User: The target is a protein-L-isoaspartate O-methyltransferase family protein from Sphingomonas, possibly one domain of it.
Target sequence: MTVQTPIPDFAAARAAMVESQLRPQGVTDPAVLDAMGSVPREKFLPPRTRPLAYVDRAVLMGDGRFLPAPAVLGSLLTQMMP
The binder is an antibody Fv, numbered sequentially along each chain.
Starting design: VH: QVQLVQSGAEVKKPGSSVKVSCKASGGTFSLYTISWVRQAPGQGLEWMGSIFILIAFTNYAQKFQGRVTITADESTSTAYMELSSLRSEDTAVYYCARLRISVLAHWGQGTLVTVSS VL: DIQMTQSPSSVSASVGDRVTITCRASQGISIHLNWYQQKPGKAPKLLIYAADKLESGVPSRFSGSGSGTDFTLTISSLQPEDFATYYCQQNTDDYTFGQGTKVEIK

Structure prediction before any mutation:
């Protein structure tokens, strides 16, 4: 009998990220929130770190590079907008 | 308001390709995620894939992997869907839609593609 | 992949009737389910998202409920303009649609 690990509910974590990380940290532009709430952070991560996709910190992508913390990325996207 | 206007109807032969356009207005195009959904006559809806414009990040439905290419041109605020190796069962209305936090909230008017020999 | 099954395939009802459409997912999808209305010759229109949240501009006679695998769309008092086909759709990772339920007005 094989034990199956539950698949993380990334869709729920992504929605919670918008409400519990982005808005409280001042990321409030609707276009940025819509984008962050639609783009799957987990698909940028190797399997080992994928469960950490929505923690409020930078996540190792492999090769020594990091995916920025959600609020950091949200702030950068806000600054790039006209 | 976000508006999506698609290119006109097309008639194609089996084995050829079609490229449908979706021009967006009313927002910040580079931050859009555009999905493509098709509907064969008398049938239901079928998601094909999406693109996050800013970095050209694409996701394709497994059924269409290898045949569909989704692209965008930021200078014209236009997304494209190209489907290759067309067959008669690819006859459908092709819709583009913009995601709002992973929900297909704004839809184009649809583009009929007819594949006939 | 996650299959979505709608019931019934069609319903014929009178103006003022309460209409209920169900949608079942082949595995748990939490609340990641949306409802769309499509009239002939038109693009689908979002009605309900996240199982029970009403999209802006949608009449309050529409409501959604459910979580996990079983979901319901309810029209509390059917109006003539509600003649359409209704689709459920899950958006956990990929997107899959139910086969549709056609609502016909008597």
């Amino acid at each position: 009998m094989t034990v199956q690990t539950p698949i993380p509910d990334f869709a729920a974590a992504r929605a919670a990220m918008v409400e519990s990380q982005l808005r409280p940290q001042g990321v409030t532009d609707p276009a940025v929130l819509d984008a962050m709430g639609s783009v799957p952070r987990e698909k940028f991560l190797p399997p080992r770190t994928r469960p950490l996709a929505y923690v409020d910190r930078a996540v190792l992508m492999g090769d020594g590079r990091f995916l920025p913390a959600p609020a950091v990325l949200g702030s950068l996207l806000t600054q790039m907008m006209p | 308001q976000v508006q999506l206007v698609q290119s006109g109807a097309e008639v194609k032969k089996p084995g050829s390709s079609v490229k449908v356009s979706c021009k967006a207005s009313g927002g910040t195009f580079s931050l859009y995620t555009i999905s493509w959904v098709r509907q064969a006559p008398g049938q239901g809806l079928e998601w094909m894939g999406s693109i996050f414009i800013l970095i050209a990040f694409t996701n394709y439905a497994q059924k269409f992997q290898g045949r569909v290419t989704i692209t965008a041109d930021e200078s014209t605020s236009t997304a494209y869907m190209e489907l290759s190796s067309l067959r008669s069962e690819d006859t459908a209305v092709y819709y583009c839609a913009r995601l709002r936090i992973s929900v297909l909230a704004h839809w184009g008017q649809g583009t009929l593609v007819t594949v006939s020999s | 992949d996650i299959q979505m099954t709608q019931s019934p395939s069609s319903v014929s009802a009178s103006v003022g009737d309460r209409v209920t459409i169900t949608c079942r997912a082949s595995q748990g999808i939490s609340i990641h389910l949306n409802w769309y209305q499509q009239k002939p010759g038109k693009a689908p229109k979002l009605l309900i998202y996240a199982a029970d949240k009403l999209e802006s501009g949608v009449p309050s006679r529409f409501s959604g409920s459910g979580s996990g695998t079983d979901f319901t769309l309810t029209i509390s008092s059917l109006q003539p303009e509600d003649f359409a086909t209704y689709y459920c759709q899950q958006n956990t990772d990929d997107y899959t649609f139910g086969q549709g339920t056609k609502v016909e007005i008597k």
Every structure and every change in binding discussed here is computed; none has been measured.
The first mutant puts serine in place of H:Leu99 and tyrosine in place of H:Ser102, both in CDR-H3. How does it fare?

Reply: Predicted affinity is far lower, so the starting design remains the working design. There, H:Leu99 packs against target Ser38, while H:Ser102 hydrogen-bonds through its side chain to the backbone of target Gly37 and through its own backbone to target Ser38. The mutant has no reliable modelled placement, so its contacts can't be read. One plausible reason is size: tyrosine is much bulkier than the serine it replaces. The pair doesn't show which substitution matters more.

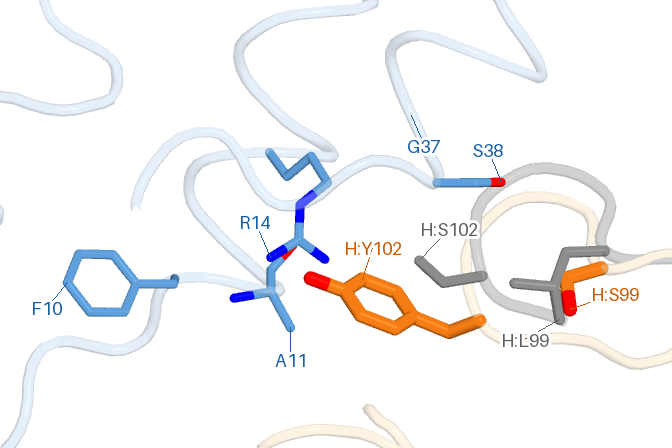
Serine in place of H:Leu99 and tyrosine in place of H:Ser102, with target Phe10, Ala11, Arg14, Gly37 and Ser38; the old side chains are gray, the new ones orange and the target blue, with the mutant laid onto the earlier pose. Throughout, dashed lines are the polar contacts of just the one model drawn; the text follows the consensus of the predictions, so the two can differ.

User: What if tyrosine in place of H:Ser102 is combined with glutamine in place of H:Phe52, in CDR-H2?

Reply: This pair is predicted to be strongly deleterious, and the working design stands. H:Phe52 starts out packed on target Ala35 and Val39, a greasy patch where glutamine's polar side chain probably fits less well. The model settles on no dependable pose for the mutant. Tyrosine at H:102 has now been in two failing pairs, which is suggestive but doesn't isolate its effect.

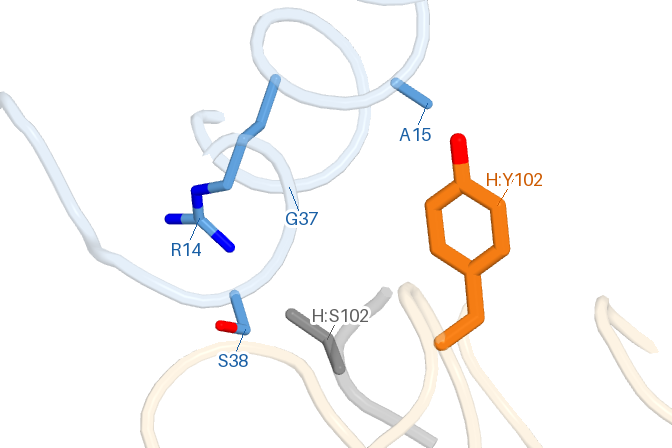
Tyrosine in place of H:Ser102, with target Arg14, Ala15, Gly37 and Ser38.

User: Next, arginine in place of H:Leu31 in CDR-H1, with valine in place of H:Phe57 in CDR-H2?

Reply: By the score, the mutant is greatly inferior, and it is not carried forward. H:Leu31 nestles among target Ala31, Val32, Ala35 and Met81, and H:Phe57 covers target Pro40, Lys43 and Phe44. No trustworthy arrangement emerges for the replacements. Placing arginine's charge among those nonpolar side chains is a likely problem, though the smaller valine may contribute too.

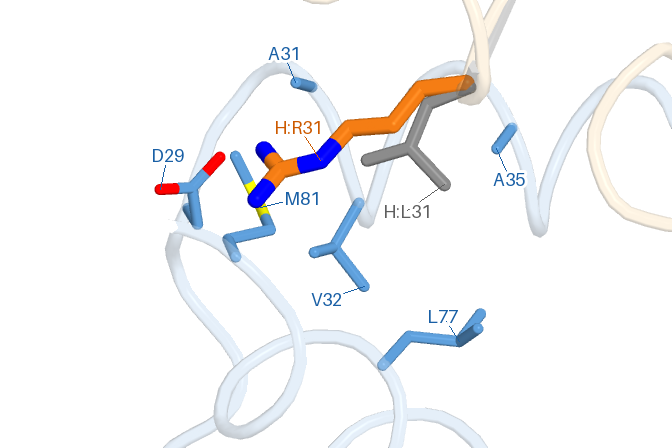
Arginine in place of H:Leu31, laid onto the earlier pose, with target Asp29, Ala31, Val32, Ala35, Leu77 and Met81.

User: And leucine in place of H:Ile55 in CDR-H2, together with phenylalanine in place of L:Asn91 in CDR-L3?

Reply: The substitutions are expected to hurt badly, leaving the working design unchanged. H:Ile55 packs on target Phe44, whereas L:Asn91 only grazes target Ala11. The mutant's modelled pose is too uncertain to interpret. Leucine is a mild change from isoleucine, so the much larger ring at L:91 may be the greater disturbance, but nothing here separates the two.

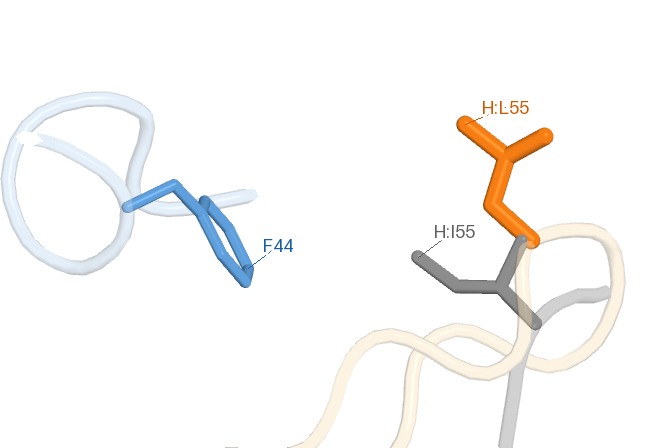
Leucine in place of H:Ile55, with target Phe44.

User: Now asparagine in place of H:Thr33 in CDR-H1, and leucine in place of H:Phe57 in CDR-H2?

Reply: Predicted affinity is higher, and this mutant becomes the working design. H:Thr33 had only marginal contact with target Ser38 and Val39; H:Asn33 packs on Ser38 and its side chain hydrogen-bonds to the backbone of target Ala35. H:Leu57 gives up target Pro40 and Lys43 but keeps Phe44 and gains Met61.

The gain has costs: the salt bridge from H:Arg98 to target Asp34 disappears, as does H:Ile55's contact with Phe44. Asparagine's added polar contact may help offset them, though the credit can't be divided.

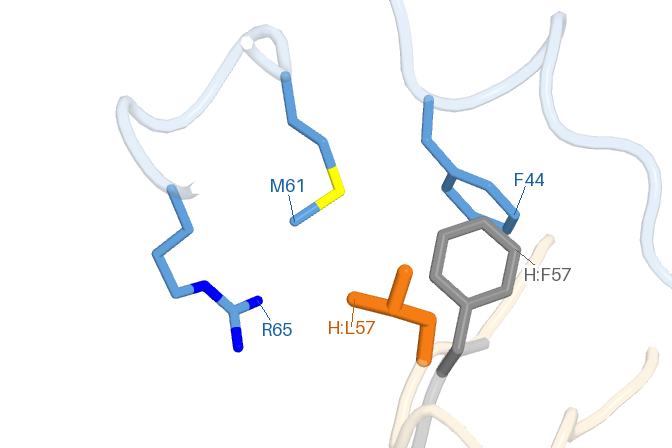
Leucine in place of H:Phe57, with the old binder laid onto the new pose and target Phe44, Met61 and Arg65 shown.

User: On the light chain, what about lysine in place of both L:His32 in CDR-L1 and L:Thr92 in CDR-L3?

Reply: This double mutant is far inferior by the score and is dropped. L:His32 hydrogen-bonds to target Asp9 and packs on target Ala11, while L:Thr92 lies at the fringe of the same two residues. Lysine near an aspartate might look attractive on charge alone, yet the model finds no convincing pose. The contacts don't explain why.

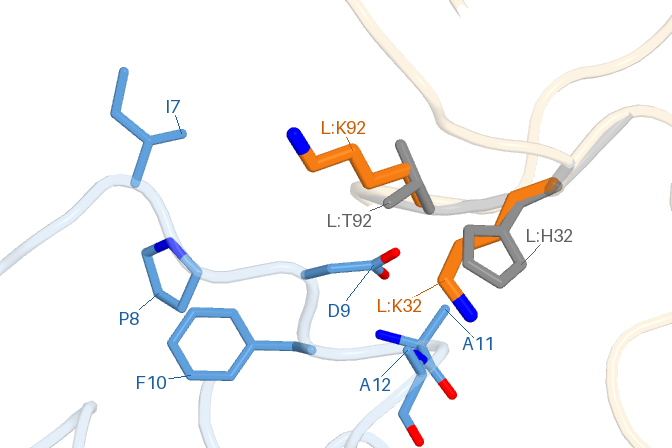
Lysine in place of L:His32 and L:Thr92, laid onto the earlier pose, with target Ile7, Pro8, Asp9, Phe10, Ala11 and Ala12.

User: Try phenylalanine twice on the heavy chain: in place of H:Tyr32 in CDR-H1 and of H:Ile101 in CDR-H3.

Reply: The mutant is predicted to be beneficial and is carried forward. Residue H:32 has no steady target contact before or after. H:Ile101 packed on target Asp34 and Gly37; H:Phe101 retains both and adds target Leu33, with its backbone still hydrogen-bonded to Asp34 and Ser38. The H:Arg98 salt bridge to Asp34 also returns. The larger nonpolar side chain at H:101 probably helps by covering more surface, but the change at H:32 can't be excluded.

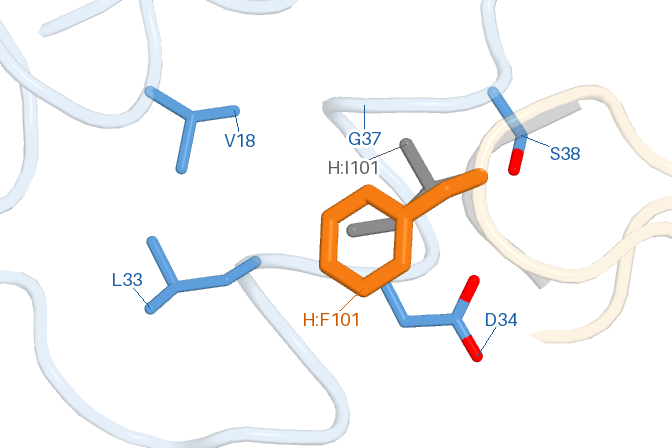
Phenylalanine in place of H:Ile101, with target Val18, Leu33, Asp34, Gly37 and Ser38.

User: Within CDR-H2, how about proline in place of H:Phe52 and alanine in place of H:Leu57?

Reply: Predicted affinity drops steeply, so the working design is kept. In it, H:Phe52 touches target Ser38, Val39, Pro40 and Phe44, and H:Leu57 covers Phe44 and Met61. Both replacements are smaller and could leave nonpolar surface uncovered. That is only an inference, because the mutant lacks a confident modelled position.

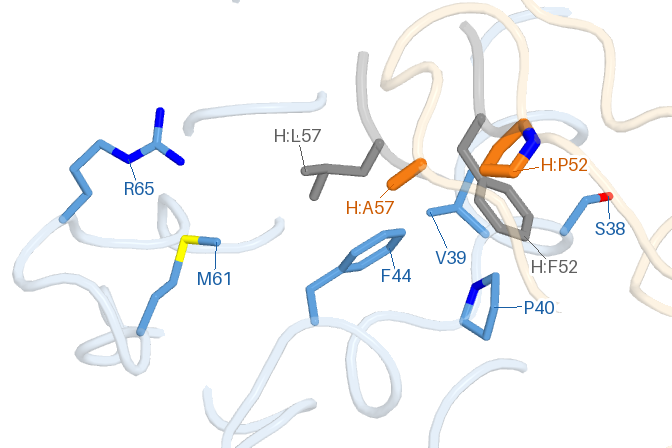
Proline in place of H:Phe52 and alanine in place of H:Leu57, with target Ser38, Val39, Pro40, Phe44, Met61 and Arg65.

User: Then tyrosine in place of H:Thr58 and valine in place of H:Asn59, also in CDR-H2?

Reply: These substitutions are predicted to be deleterious, though less severely than the other failures so far, and they are not retained. The contacts hardly move: residue H:58 still just brushes target Phe44, and residue H:59 still packs on target Lys43 and Phe44. Nothing in that list accounts for the loss.

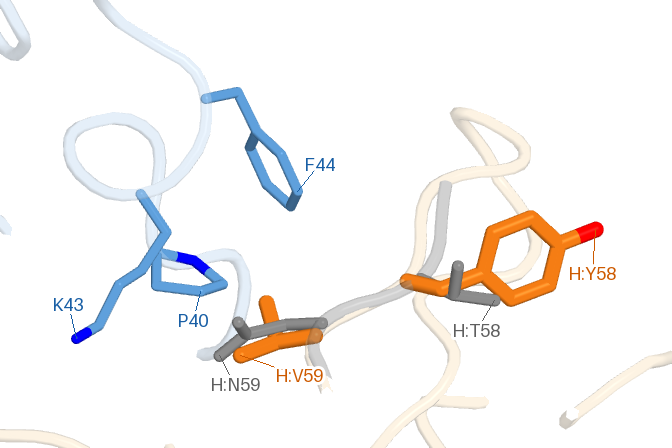
Valine in place of H:Asn59 and tyrosine in place of H:Thr58, with target Pro40, Lys43 and Phe44.

User: What does leucine in place of H:Phe101 do, alongside threonine in place of L:Asp94 in CDR-L3?

Reply: It is expected to hurt severely, and the working design remains. H:Phe101 packs on target Leu33, Asp34 and Gly37; L:Asp94 forms a salt bridge with target Lys43. The mutant can't be placed with confidence. Threonine has no charge to pair with Lys43, which offers one likely reason, while the lost aromatic ring at H:101 may be another.

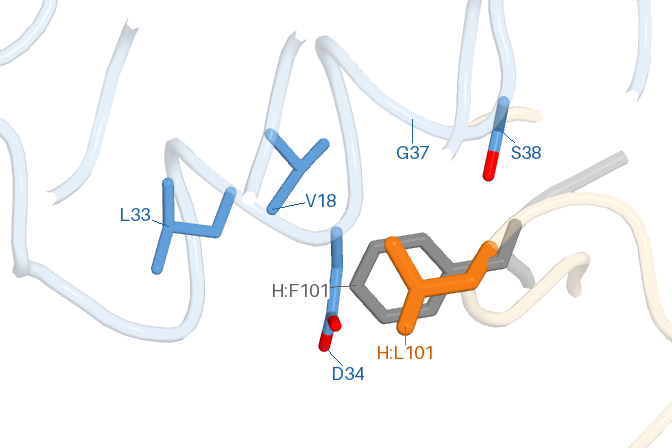
Leucine in place of H:Phe101, with target Val18, Leu33, Asp34, Gly37 and Ser38.

User: Suppose tryptophan stands in place of H:Phe52 and threonine in place of H:Ile55.

Reply: The score puts this mutant far below the working design, which is unchanged. H:Phe52 sits over target Ser38, Val39, Pro40 and Phe44, with H:Ile55 against target Leu67. Tryptophan may be too large for its site, and threonine is more polar than isoleucine. With no dependable pose, neither explanation can be checked.

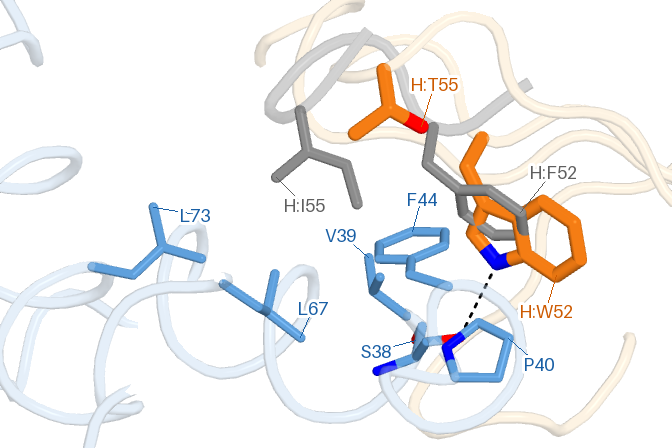
Tryptophan in place of H:Phe52 and threonine in place of H:Ile55, with target Ser38, Val39, Pro40, Phe44, Leu67 and Leu73.

User: And arginine in place of H:Asn59, with tyrosine in place of H:Arg100 in CDR-H3?

Reply: Predicted affinity is much lower; the mutant is set aside. This time the pose is readable. H:Arg59 still packs on target Lys43 but brings a like charge close to it and loses Phe44, and the salt bridge from L:Asp94 to Lys43 vanishes. H:Tyr100 actually packs on target Asp34, which H:Arg100 scarcely reached. Repulsion between arginine and lysine is the likeliest fault.

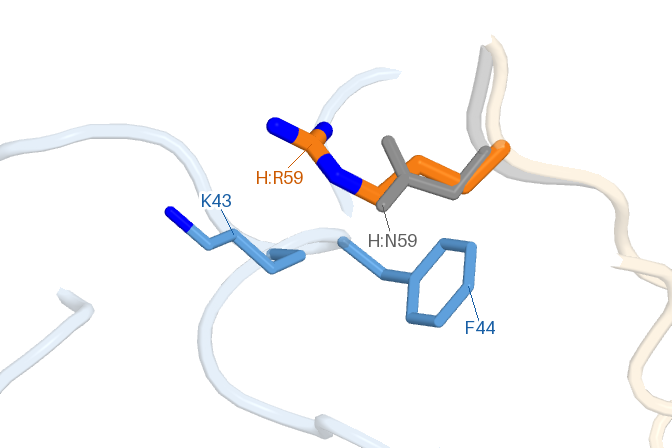
Arginine in place of H:Asn59, with target Lys43 and Phe44.

User: How about phenylalanine in place of H:Ile55 and histidine in place of H:Phe101?

Reply: The pair is predicted to be highly deleterious, so it goes no further. Yet contacts are gained: H:Phe55 reaches target Val39 and Leu73 as well as Leu67, and H:His101 hydrogen-bonds to Asp34 and packs on Val18, Leu33 and Asp34. Against that, H:His101 loses Gly37 and H:Asn59 loses Lys43. Histidine's greater polarity may suit this site poorly, but the contact list alone would not foretell so large a drop.

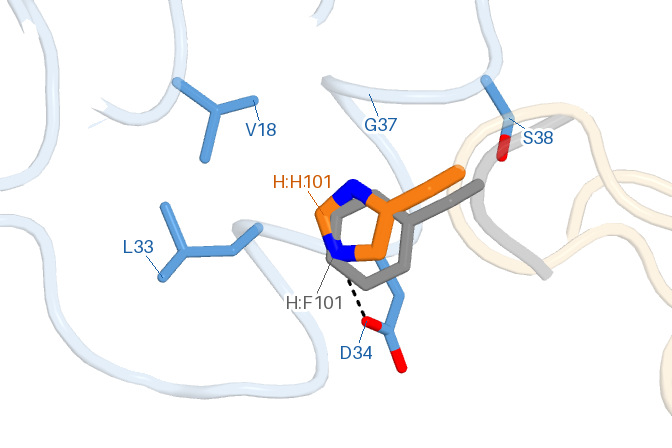
Histidine in place of H:Phe101, with target Val18, Leu33, Asp34, Gly37 and Ser38.

User: What follows from phenylalanine in place of both L:Asp93 and L:Asp94 in CDR-L3?

Reply: A mutant far inferior by the score, and no change to the working design. Each aspartate makes a salt bridge with target Lys43. Afterwards L:Phe94 packs on that lysine, L:Phe93 merely skims Lys43 and Arg50, and H:Asn59 loses its Lys43 contact. Removing two negative charges facing a positive one plausibly explains the result.

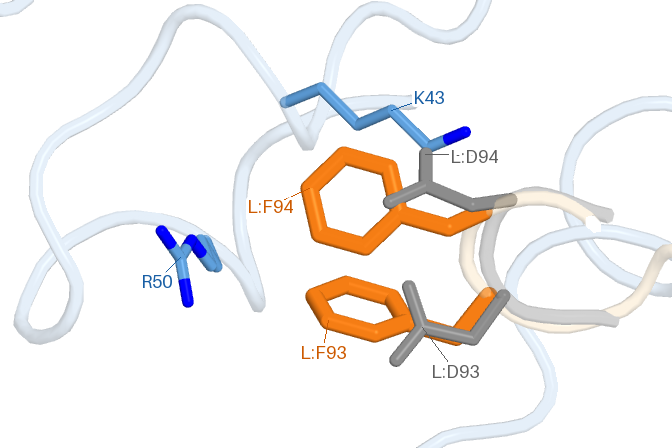
Phenylalanine in place of L:Asp93 and L:Asp94, with target Lys43 and Arg50.

User: Consider alanine in place of H:Phe52 and tyrosine in place of H:Phe101.

Reply: This is expected to hurt greatly, and the working design holds. Alanine is far too small to replace H:Phe52's coverage of target Ser38, Val39, Pro40 and Phe44, a probable reason for the loss. Tyrosine keeps the ring at H:101 but adds a polar hydroxyl near target Leu33, Asp34 and Gly37. Its own effect stays unknown, since the pose is unreliable.

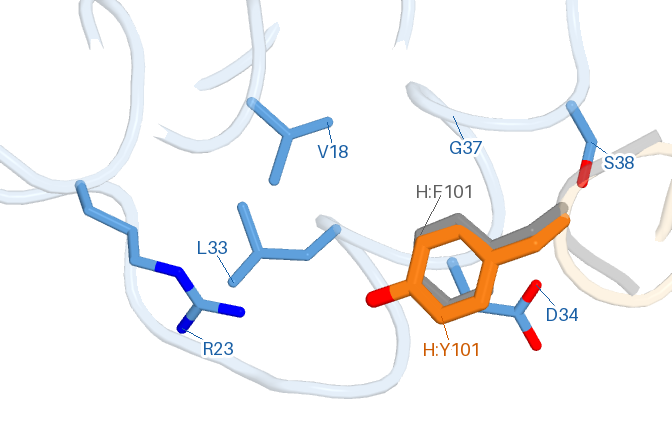
Tyrosine in place of H:Phe101, with target Val18, Arg23, Leu33, Asp34, Gly37 and Ser38.

User: Next come isoleucine in place of H:Ser30 in CDR-H1 and tyrosine in place of L:Thr92 in CDR-L3.

Reply: The mutant is superior by the score and becomes the working design. H:Ser30 had no steady target contact; H:Ile30 packs on target Met80. L:Thr92 made only slight contact with target Asp9 and Ala11, whereas L:Tyr92 packs on Ile7, Pro8 and Asp9 and hydrogen-bonds through its side chain to their backbone. L:Asp93 also gains Ile7. Both substitutions add contacts, which fits the improvement without dividing the credit.

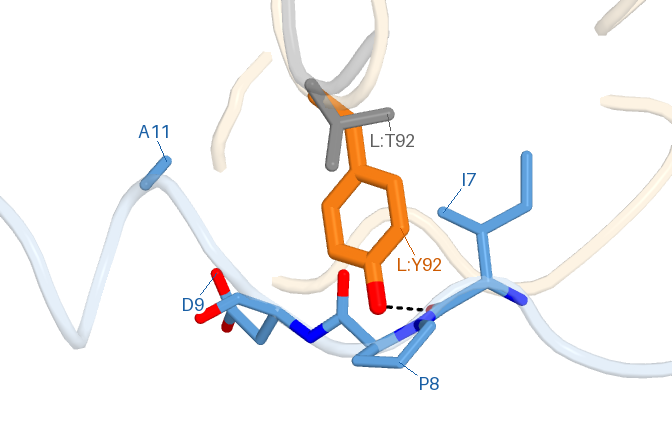
Tyrosine in place of L:Thr92, with target Ile7, Pro8, Asp9 and Ala11.

User: With that design, what about tyrosine in place of H:Arg100 and asparagine in place of L:Asp94?

Reply: Predicted affinity falls sharply, and the substitutions are rejected. H:Tyr100 again packs on target Asp34, but L:Asn94 keeps only a faint contact with target Lys43 in place of a salt bridge. Elsewhere H:Leu54 loses target Val39 and Leu73, and H:Ile55 loses Phe44. Asparagine is similar in size to aspartate but uncharged, so the missing charge is a reasonable suspect.

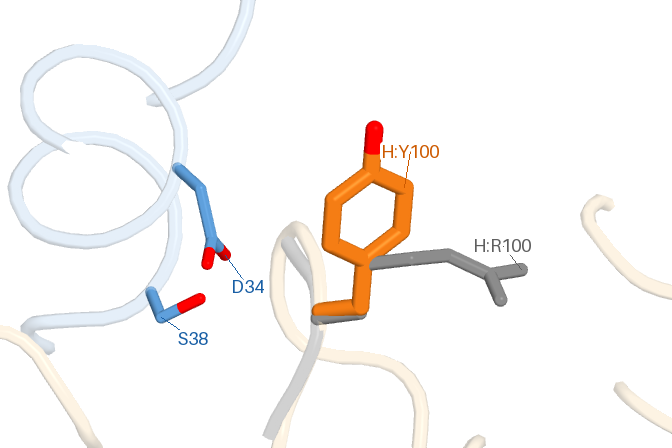
Tyrosine in place of H:Arg100, with target Asp34 and Ser38.

User: And tyrosine in place of H:Asn33 with leucine in place of H:Phe52?

Reply: By the score this is far inferior, so the working design stays. H:Tyr33 packs on target Ser38, Val39 and Pro40 but loses the hydrogen bond to the backbone of Ala35. H:Leu52 keeps only Val39 of its predecessor's four contacts. H:Leu54 gains Met80 while losing Val39 and Leu73, and H:Ile55 loses Phe44. Leucine's smaller, non-aromatic side chain probably covers this site less well.

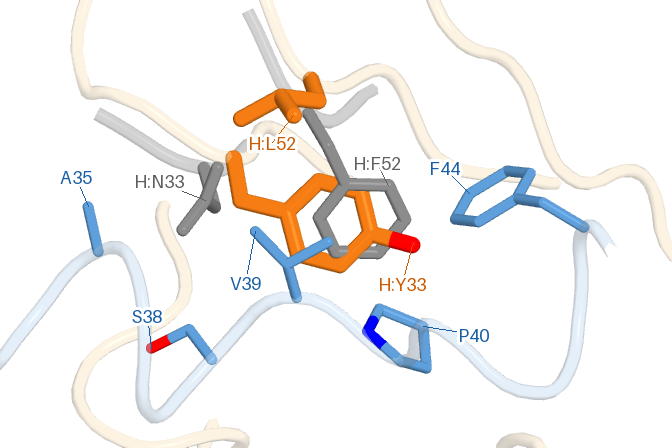
Tyrosine in place of H:Asn33 and leucine in place of H:Phe52, with target Ala35, Ser38, Val39, Pro40 and Phe44.

User: Which design finishes best?

Reply: The one combining H:Ile30, H:Phe32, H:Asn33, H:Leu57, H:Phe101 and L:Tyr92. Its predicted affinity is far higher than the starting design's, and its modelled interface is confident.
Final design: VH: QVQLVQSGAEVKKPGSSVKVSCKASGGTFILFNISWVRQAPGQGLEWMGSIFILIALTNYAQKFQGRVTITADESTSTAYMELSSLRSEDTAVYYCARLRFSVLAHWGQGTLVTVSS VL: DIQMTQSPSSVSASVGDRVTITCRASQGISIHLNWYQQKPGKAPKLLIYAADKLESGVPSRFSGSGSGTDFTLTISSLQPEDFATYYCQQNYDDYTFGQGTKVEIK

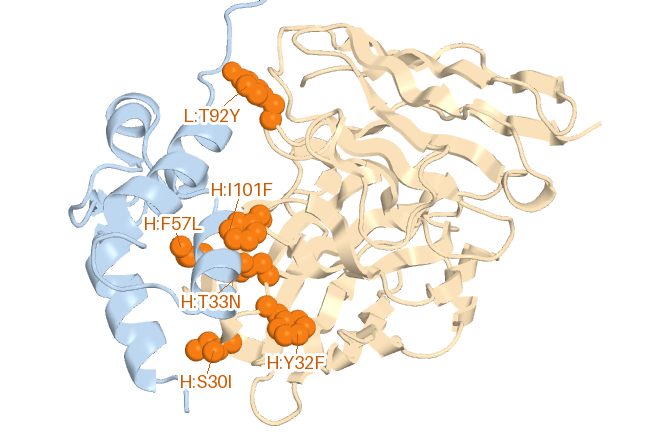
The whole final complex, with the target pale blue, the binder pale orange and the side chains that differ from the start as orange spheres.

User: So what does this target want from a binder?

Reply: The predictions favor a nonpolar heavy-chain surface framed by a few well-placed polar and charged groups. H:Leu31, H:Phe52, H:Leu54, H:Ile55 and H:Leu57 cover the target's greasy patches around Ala35, Val39, Phe44 and Leu77. Phenylalanine is the one to keep at H:52, since glutamine, proline, tryptophan, alanine and leucine all appear in losing pairs. At H:101 it also outlasts leucine, histidine and tyrosine, again only in pairs.

Small polar residues suit H:33 and H:102, where asparagine and serine hydrogen-bond to the target's backbone; tyrosine fares badly in pairs at both. Near target Lys43, the predictions favor aspartate at L:93 and L:94 and advise against a positive charge at H:59. H:Arg98 complements target Asp34. At the light-chain edge, L:Tyr92 suits Ile7, Pro8 and Asp9, alongside L:His32.

What to avoid, then, is charge in the greasy patches, shrinking the side chains that cover them, and giving up the aspartates facing Lys43. Extra contacts alone are no guarantee, as the H:Phe55 and H:His101 pair shows. Because every mutant carries two substitutions, these remain leanings about positions rather than proven single effects.